# Designing a minibinder against an AP complex sigma subunit

The starting design is a helical, 80-residue minibinder set against the sigma subunit of an adaptor protein (AP) complex from a deuterostome.

Target sequence: MIKFVLMISKSGRTCFARYFEDGQLKAKDRVLLESDLIRTILARKTKGCSFFDYQDLKIIFRQFASVFIICGVDEEENEIGILEFIQLFVEILDSYFPKVSDFDVMFNLEKVHIILEEMLSNGYITETRKSHILSQLRLMDSNR

Starting binder sequence: PRNATPEQLSLLKHVAWYAAYNAGIALGLSAEEIDELQDFIIDKFGDMSFEELEQLGRKLTSMTDEEFVEWARKMLEELQ

Structure prediction before any mutation:
């Protein structure tokens, strides 16, 4: 199960946060978690995709343009499957925001949430086809 | 303002969330403190035009860590 999806800028500020599962983390616990994750990732200064363990979670992250995309998952999830999910999410974001920035994420926060809701259900991957996701998003844009 | 467009109101909420949430991370605020700060920012900047809100959002996202922390502390002082 994916427990959360975060987008954090290179400056270390969170521009998107989605937590799954009822009563999992309170806002105070999220602040501590995100602070620890941001510190760990920025201290590494690694290029490309990476993953590490944090408490009972697997953390999979990838830098894309000016943001880091970070997934926290339980032990049931396959890291390679999550890397493929992150890649798909990046590709969809790039279709909407050709050069995604933390401002673009913040400016379009509702759209980013909707994109994620099309890909996941309760922390489980339900759609992996880019054309289907984009088709649904364009339909929602027409109804606006 | 009472005449705010849906786009102005949406951007106001997004900017307020970004500012309050990241202030919480930087300053170790509780959930209640984050919610209070978010409501204060919505009220304080509720009269801004769409263009002013966009400029505020660009400013906040472009700040250094030191600049953002100073801005966040000022907002907390005004809340109190």
């Amino acid at each position: 199960m994916i427990k959360f999806v975060l987008m954090i800028s290179k400056s270390g500020r969170t521009c998107f946060a989605r937590y799954f599962e009822d009563g999992q983390l309170k806002a105070k616990d999220r602040v501590l978690l995100e602070s620890d994750l941001i510190r760990t990732i920025l201290a590494r200064k690694t290029k490309g995709c990476s993953f590490f363990d944090y408490q009972d979670l697997k953390i999979i992250f990838r830098q894309f343009a000016s943001v880091f995309i970070i997934c926290g998952v339980d032990e049931e999830e396959n890291e390679i499957g999550i890397l493929e999910f992150i890649q798909l999410f990046v590709e969809i974001l790039d279709s909407y925001f050709p050069k995604v920035s933390d401002f673009d994420v913040m400016f379009n926060l509702e759209k980013v949430h909707i994109i994620l809701e099309e890909m996941l259900s309760n922390g489980y991957i339900t759609e992996t086809r880019k054309s289907h996701i984009l088709s649904q998003l364009r339909l929602m844009d027409s109804n606006r | 303002p009472r005449n705010a467009t849906p786009e102005q109101l949406s951007l106001l909420k997004h900017v307020a969330w970004y500012a309050a949430y990241n202030a919480g991370i930087a300053l170790g605020l509780s959930a209640e403190e984050i919610d209070e700060l978010q409501d204060f920012i919505i009220d304080k900047f509720g009269d801004m035009s769409f263009e002013e809100l966009e400029q505020l959002g660009r400013k906040l996202t472009s700040m250094t860590d030191e600049e953002f922390v100073e801005w966040a502390r000022k907002m907390l002082e005004e809340l109190q």

The binder's helix 1 runs from the target's M106, F107 and L109, across the strand holding C15 to A17, to the helix bearing E34. Binder helix 3 lies against the target's D102, F103 and F107. The end of that helix, the following loop and helix 4 gather around the target's loop residue R13.

All structures and binding effects here are predictions, not measurements, and may be mistaken. Each trial edits the binder and is compared with the best design so far.

## Contacts along helices 1 and 3

What do N22D and G24Q do together in helix 1? N22 rests against the target's R13 and T14 and hydrogen-bonds to the T14 backbone, while G24 just grazes the target's V31.

Predicted binding is greatly reduced, and the model cannot place the binder reliably. Aspartate lacks asparagine's hydrogen-bond donor, and glutamine may crowd V31, but either edit could be responsible.

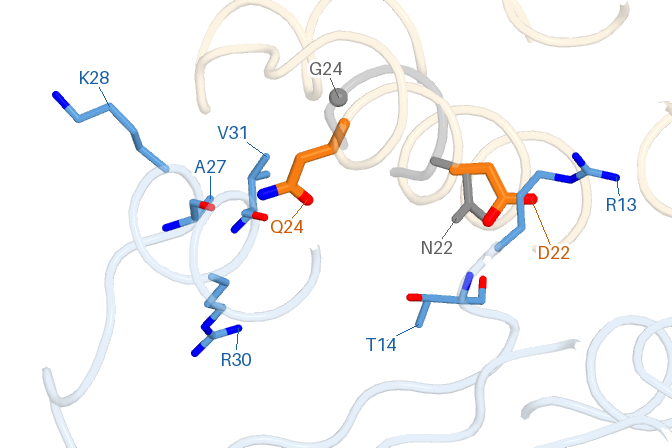
N22D and G24Q, overlaid on the earlier pose near the target's R13, T14 and V31, with old side chains gray, new ones orange and target residues blue. The close-ups each come from a single predicted structure, whose polar contacts are dashed; the description keeps to bonds found in a majority of the models.

How does the pair R58V and T61R fare in helix 3? R58 leans on the target's F103. T61 touches the target's D102 and F103, and its backbone hydrogen-bonds to R13.

The pair is computed to be highly unfavorable, leaving no dependable pose. Valine may fall short of F103, or a long, positive arginine may fit poorly beside R13.

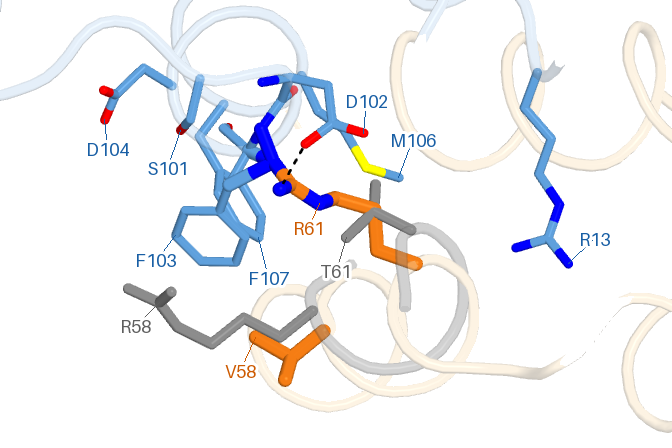
R58V and T61R near the target's R13, D102 and F103.

What follows from F50L, which replaces a helix 3 ring lying against the target's F107?

Predicted binding is essentially unchanged. L50 has no lasting hold on the target, while the binder's T61 picks up the target's M106. The ring's contact seems dispensable, but the edit brings no advantage and is not kept.

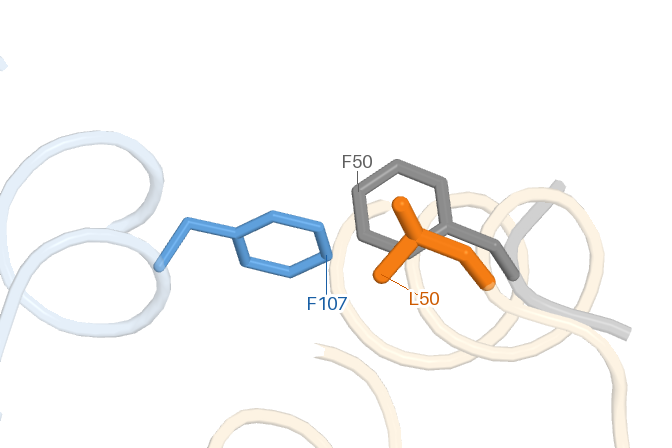
F50L beside the target's F107.

And W17F? This helix 1 tryptophan covers the target's C15, F16, A17 and L109.

By the model, the variant is far less likely to bind, and its position is uncertain. Phenylalanine is still aromatic, but its smaller ring probably cannot span the same stretch of strand.

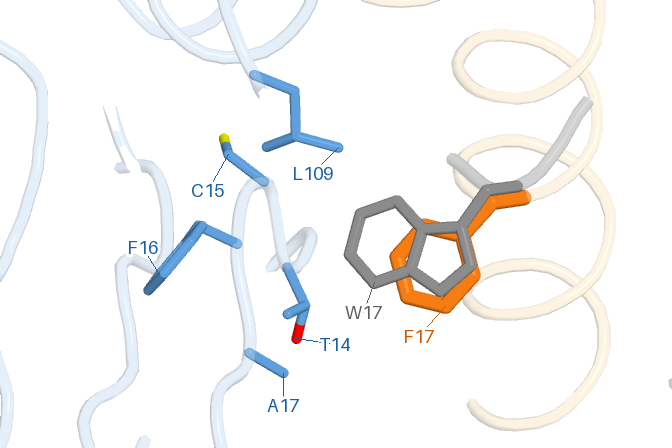
W17F with the target's C15, F16, A17 and L109.

## Helix 1 from F107 to R13

What happens with E7K and L11F, early in helix 1? E7 makes no consistent target contact, and L11 touches the target's F107.

Predicted binding is improved, and both edits are carried forward. K7 now lies against the target's F107, and F11 reaches F103, M106 and F107. The binder's E54 shifts from F107 to F103, and its V15 eases off M106. A broad ring plausibly fills this hydrophobic patch better than leucine, though the lysine may share the credit.

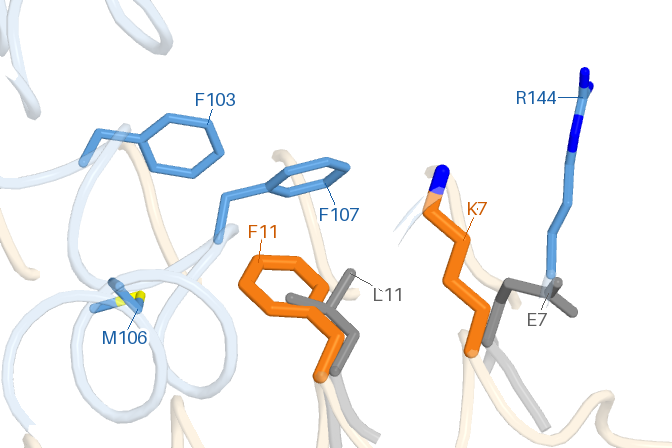
E7K and L11F by the target's F103, M106 and F107.

What is the effect of Y18K? Y18, midway along helix 1, hydrogen-bonds to the target's R13 and nestles against R13, T14, C15 and M106.

The predicted effect is strongly negative, and no trustworthy pose emerges. Lysine probably cannot replace the ring's broad surface or the hydroxyl's hydrogen bonding, and it brings positive charge toward R13.

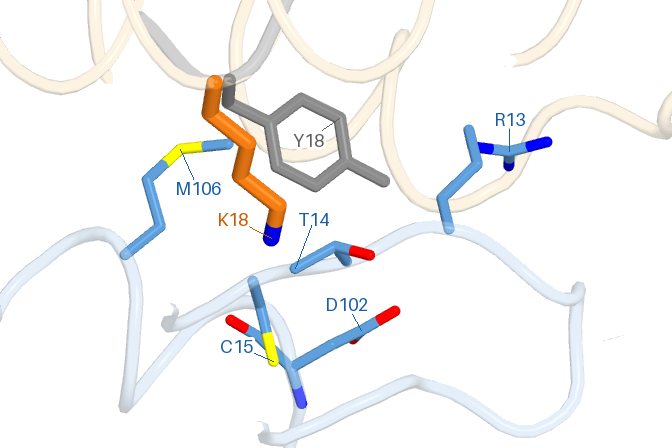
Y18K, overlaid on the earlier pose, with the target's R13, T14, C15 and M106.

Suppose Y18K comes with F11S, replacing both that tyrosine and the ring that meets the target's F103, M106 and F107?

Predicted binding again falls steeply, with no settled placement. Serine would be expected to leave the hydrophobic patch bare, but Y18K alone already causes a large loss, so the cost of F11S is unknown.

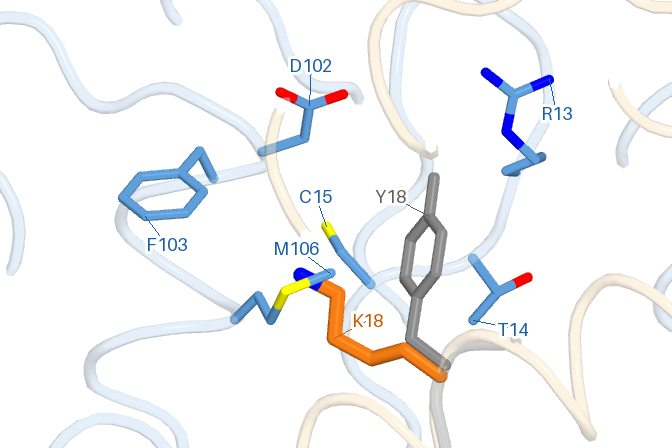
Y18K from this pair, overlaid on the earlier pose near the target's R13, C15 and M106.

## Around R13 and its surroundings

What does D65Q do in helix 4, where D65 forms a salt bridge with the target's R13?

The edit is predicted to be helpful and joins the best design so far. Q65 holds R13 through a neutral hydrogen bond. The contacts do not explain why this beats a salt bridge; perhaps glutamine's extra reach allows better geometry.

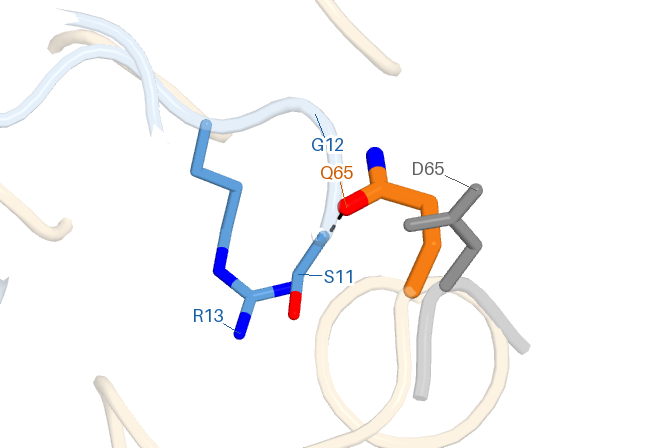
D65Q near the target's S11, G12 and R13.

How do H14W and Y18H fare together in helix 1? H14 hydrogen-bonds to the backbone of the target's M106 and touches L109, while Y18 sits against R13, T14, C15 and M106.

This variant is much less likely to bind, by the model, which finds no convincing pose. Tryptophan may be too bulky at 14, or histidine too short at 18; this trial cannot separate the two.

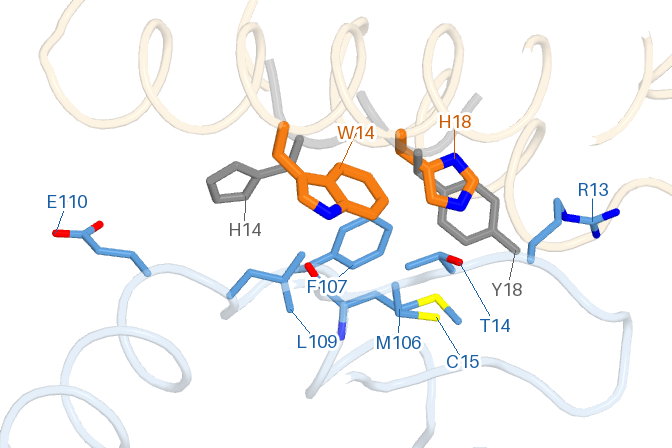
H14W and Y18H near the target's R13, C15, M106 and L109.

What about E33Q, at a helix 2 position with no regular target contact?

Predicted binding stays about the same, and the edit is set aside. Q33 also stays clear of the target, so its neutrality probably makes little difference to the interface.

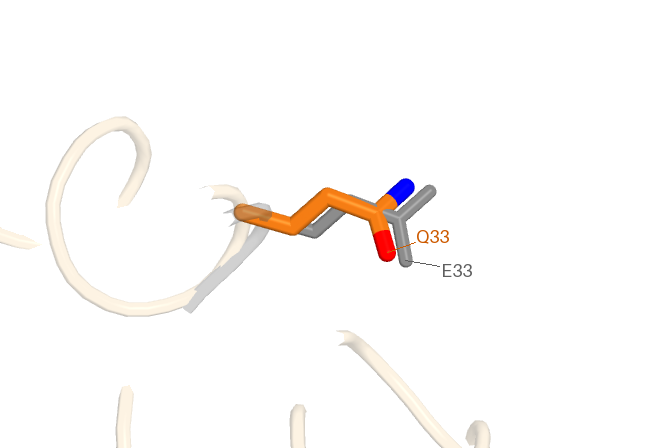
E33Q, with no target residue close enough to draw.

What comes of R58K, at the helix 3 arginine resting on the target's F103?

The swap is predicted to be harmless, but without a gain it is not adopted. K58 still meets F103, although the binder's E54 loses touch with that ring. Either long side chain can apparently supply the contact.

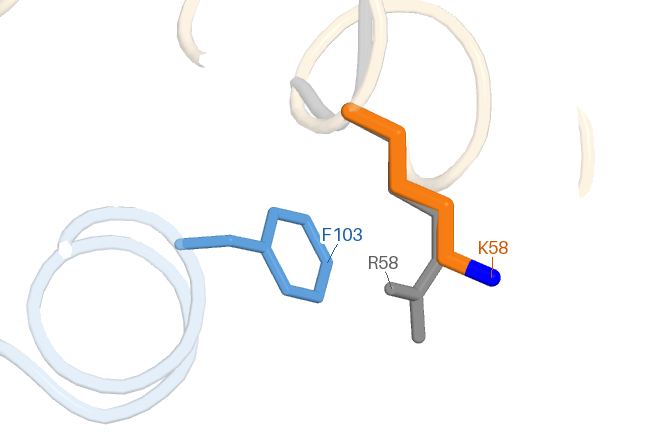
R58K beside the target's F103.

Now consider F68R in helix 4, where F68 lies against the target's R13. What is the result?

It is computed to be very unfavorable, and the binder's placement becomes unreliable. An aromatic face suits arginine's flat, charged group, whereas a second arginine probably repels it and may also disturb the binder's own fold.

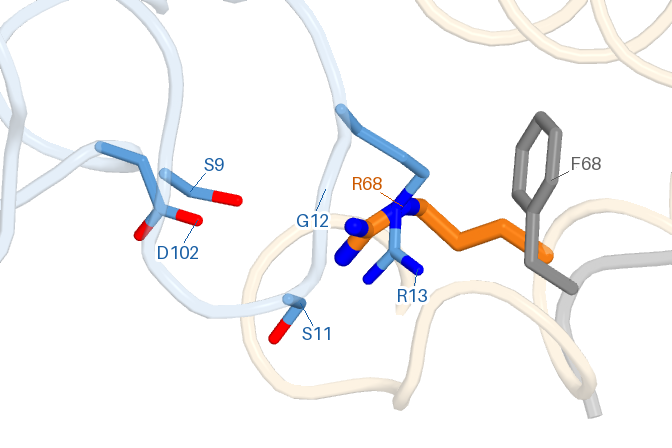
F68R, overlaid on the earlier pose, near the target's S11, R13 and D102.

What does Y18H do alone, replacing the tyrosine that hydrogen-bonds to the target's R13 and touches T14, C15 and M106?

Predicted binding is sharply reduced. H18 merely brushes the target's A17, and the binder's E54 leaves F103. Like lysine, histidine seems unable to match tyrosine's combination of reach, surface and hydrogen bonding. This edit could by itself account for the result of its pairing with H14W.

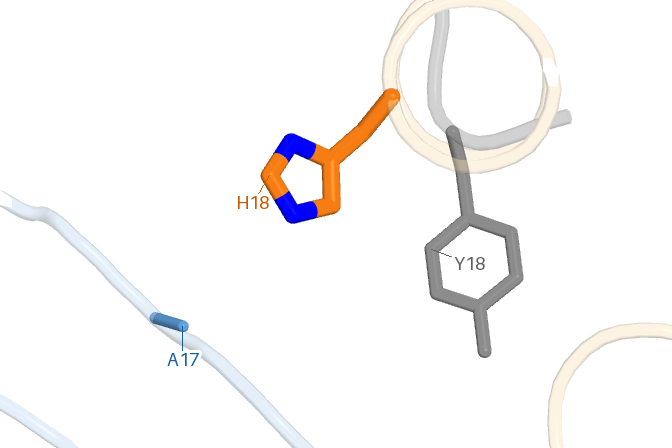
Y18H near the target's A17, with the old binder overlaid on the new pose.

## The E34 edge, the D102 corner and the M106 patch

How does Y21Q turn out? Y21, late in helix 1, touches the target's T14 and E34 and hydrogen-bonds to E34.

Predicted binding is about level, so Y21 stays. Q21 only skims the target's V31 and E34, without the hydrogen bond. This tyrosine evidently contributes less than its contacts suggest.

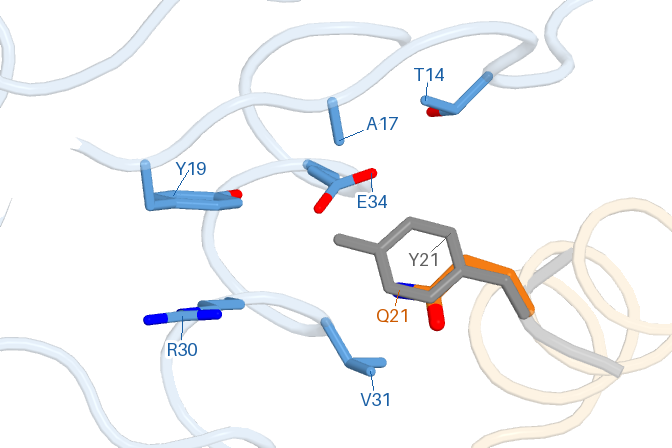
Y21Q near the target's T14, V31 and E34.

What happens when F50I and T61D are combined in helix 3? F50 touches the target's F107. T61 now lies against D102, F103 and M106, with its backbone bonded to R13.

The predicted effect is heavily negative. I50 makes no stable contact. D61 keeps the backbone bond and adds a hydrogen bond to the target's S9, but sits close to the like-charged D102. The binder's F11 loses F103 and M106, while its V15 and E54 meet F107. Since leucine was tolerated at 50, repulsion at 61 is the likelier cause, though neither edit is tested alone.

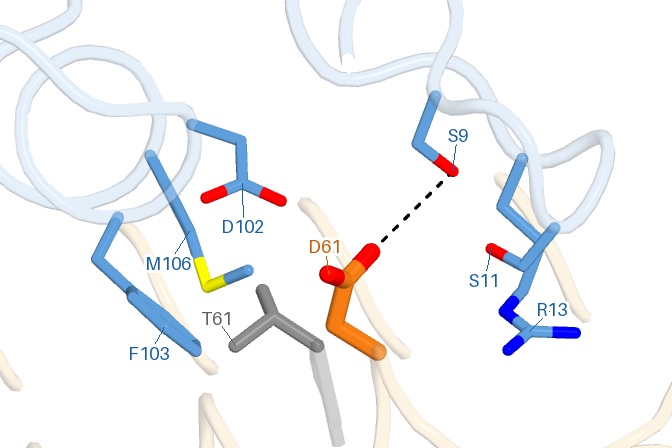
T61D among the target's S9, R13, D102 and M106.

What if the same threonine, tucked against the target's D102, F103 and M106, is edited alone, as T61F?

The edit is predicted to be very harmful. F61 keeps the backbone bond to the target's R13 and touches S9, C15, V67, D102 and M106. The binder's S10 gains a hydrogen bond to E110 and its V15 reaches F107, but F11 loses M106, H14 loses its backbone bond there, and N22 no longer rests against T14. The large ring seems to gain its contacts by pushing helix 1 out of place.

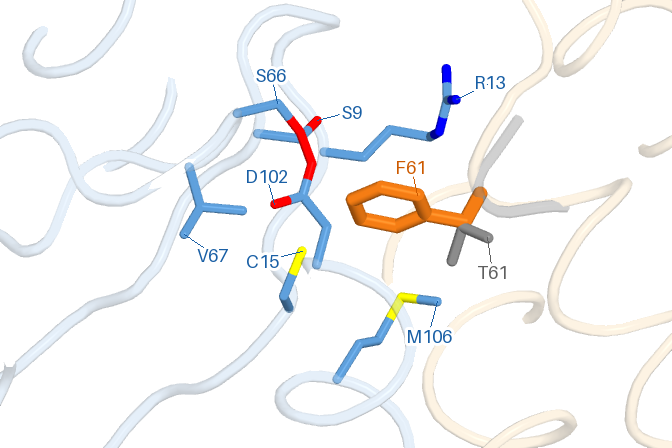
T61F among the target's S9, C15, V67, D102 and M106.

How do M63L and F68L fare? M63, in the loop before helix 4, hydrogen-bonds to the target's R13 through its backbone, and F68 flanks the same arginine.

Predicted binding drops a long way. Both leucines keep those contacts, and the binder's T64 adds a backbone bond to R13. Yet binder W17 trades the target's F16 for T14, N22 slips from T14, and I25 loses E34. Altered packing around R13 may shift helix 1, but neither edit can be singled out.

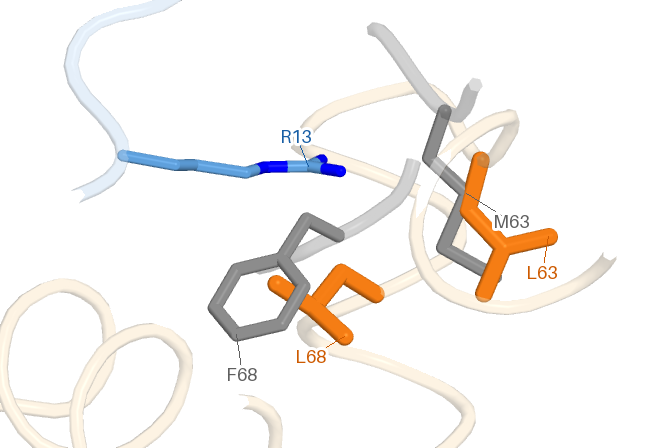
M63L and F68L around the target's R13.

What does V15I do, at a helix 1 position in only faint contact with the target's M106?

Predicted binding is practically unchanged, and valine is retained. I15 touches M106 just as lightly, so the added carbon seems to find nothing useful to fill.

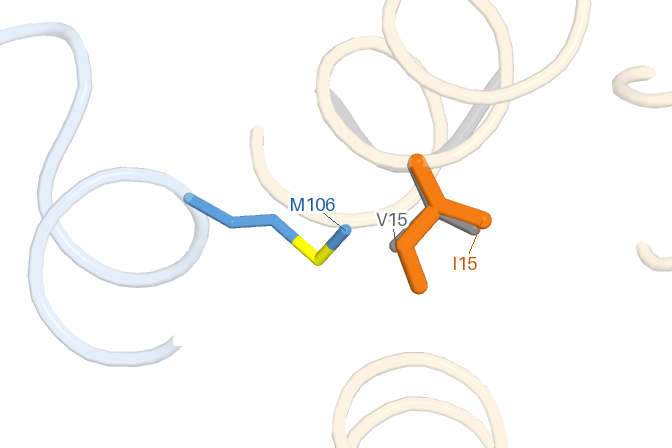
V15I beside the target's M106.

And H14N, at the histidine that hydrogen-bonds to the backbone of the target's M106 and touches L109?

By the model, this variant is more likely to bind, and it becomes the best design so far. N14 preserves both contacts, settles against M106 and hydrogen-bonds to the target's E110, as the binder's S10 now does too. The compact amide probably fits more closely while serving both backbone and side-chain partners.

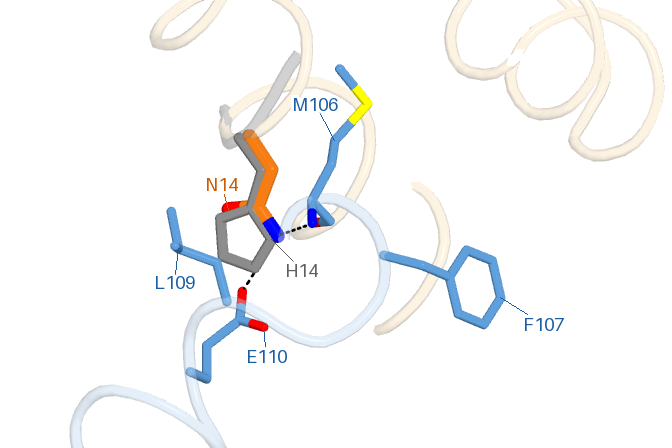
H14N with the target's M106, L109 and E110.

## What this target wants

The best design overall carries E7K, L11F, H14N and D65Q. Its predicted binding is greatly improved over the start, and the model is confident of its interface.

Final binder sequence: PRNATPKQLSFLKNVAWYAAYNAGIALGLSAEEIDELQDFIIDKFGDMSFEELEQLGRKLTSMTQEEFVEWARKMLEELQ

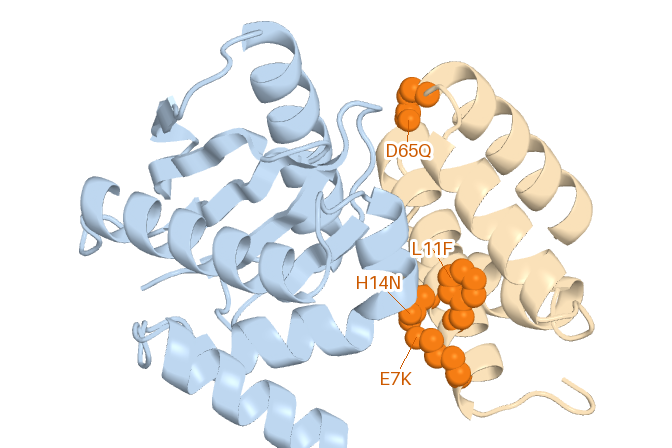
The final complex, with the target pale blue, the binder pale orange and side chains that differ from the start as orange spheres.

The predictions favor large aromatics in the middle of binder helix 1: W17 across the target's C15 to A17 strand, and Y18 between R13 and M106. The target's F103, M106 and F107 patch suits binder F11 and K7, supported only as a pair. At binder position 14, a small amide serves the target's M106 backbone and E110.

Around the target's R13, the predictions favor backbone hydrogen bonds from binder positions 60, 61 and 63, a neutral glutamine at 65, phenylalanine at 68 and the small, uncharged threonine at 61. Binder N22, bonded to the target's T14 backbone, is prudent to keep, though it was never changed alone. Binder positions 15, 21, 33, 50 and 58 each tolerate a substitution without predicted gain.

The things to avoid are smaller rings at binder positions 17 and 18, positive side chains at 18 or 68 beside the target's R13, bulk at 61, and probably negative charge next to the target's D102.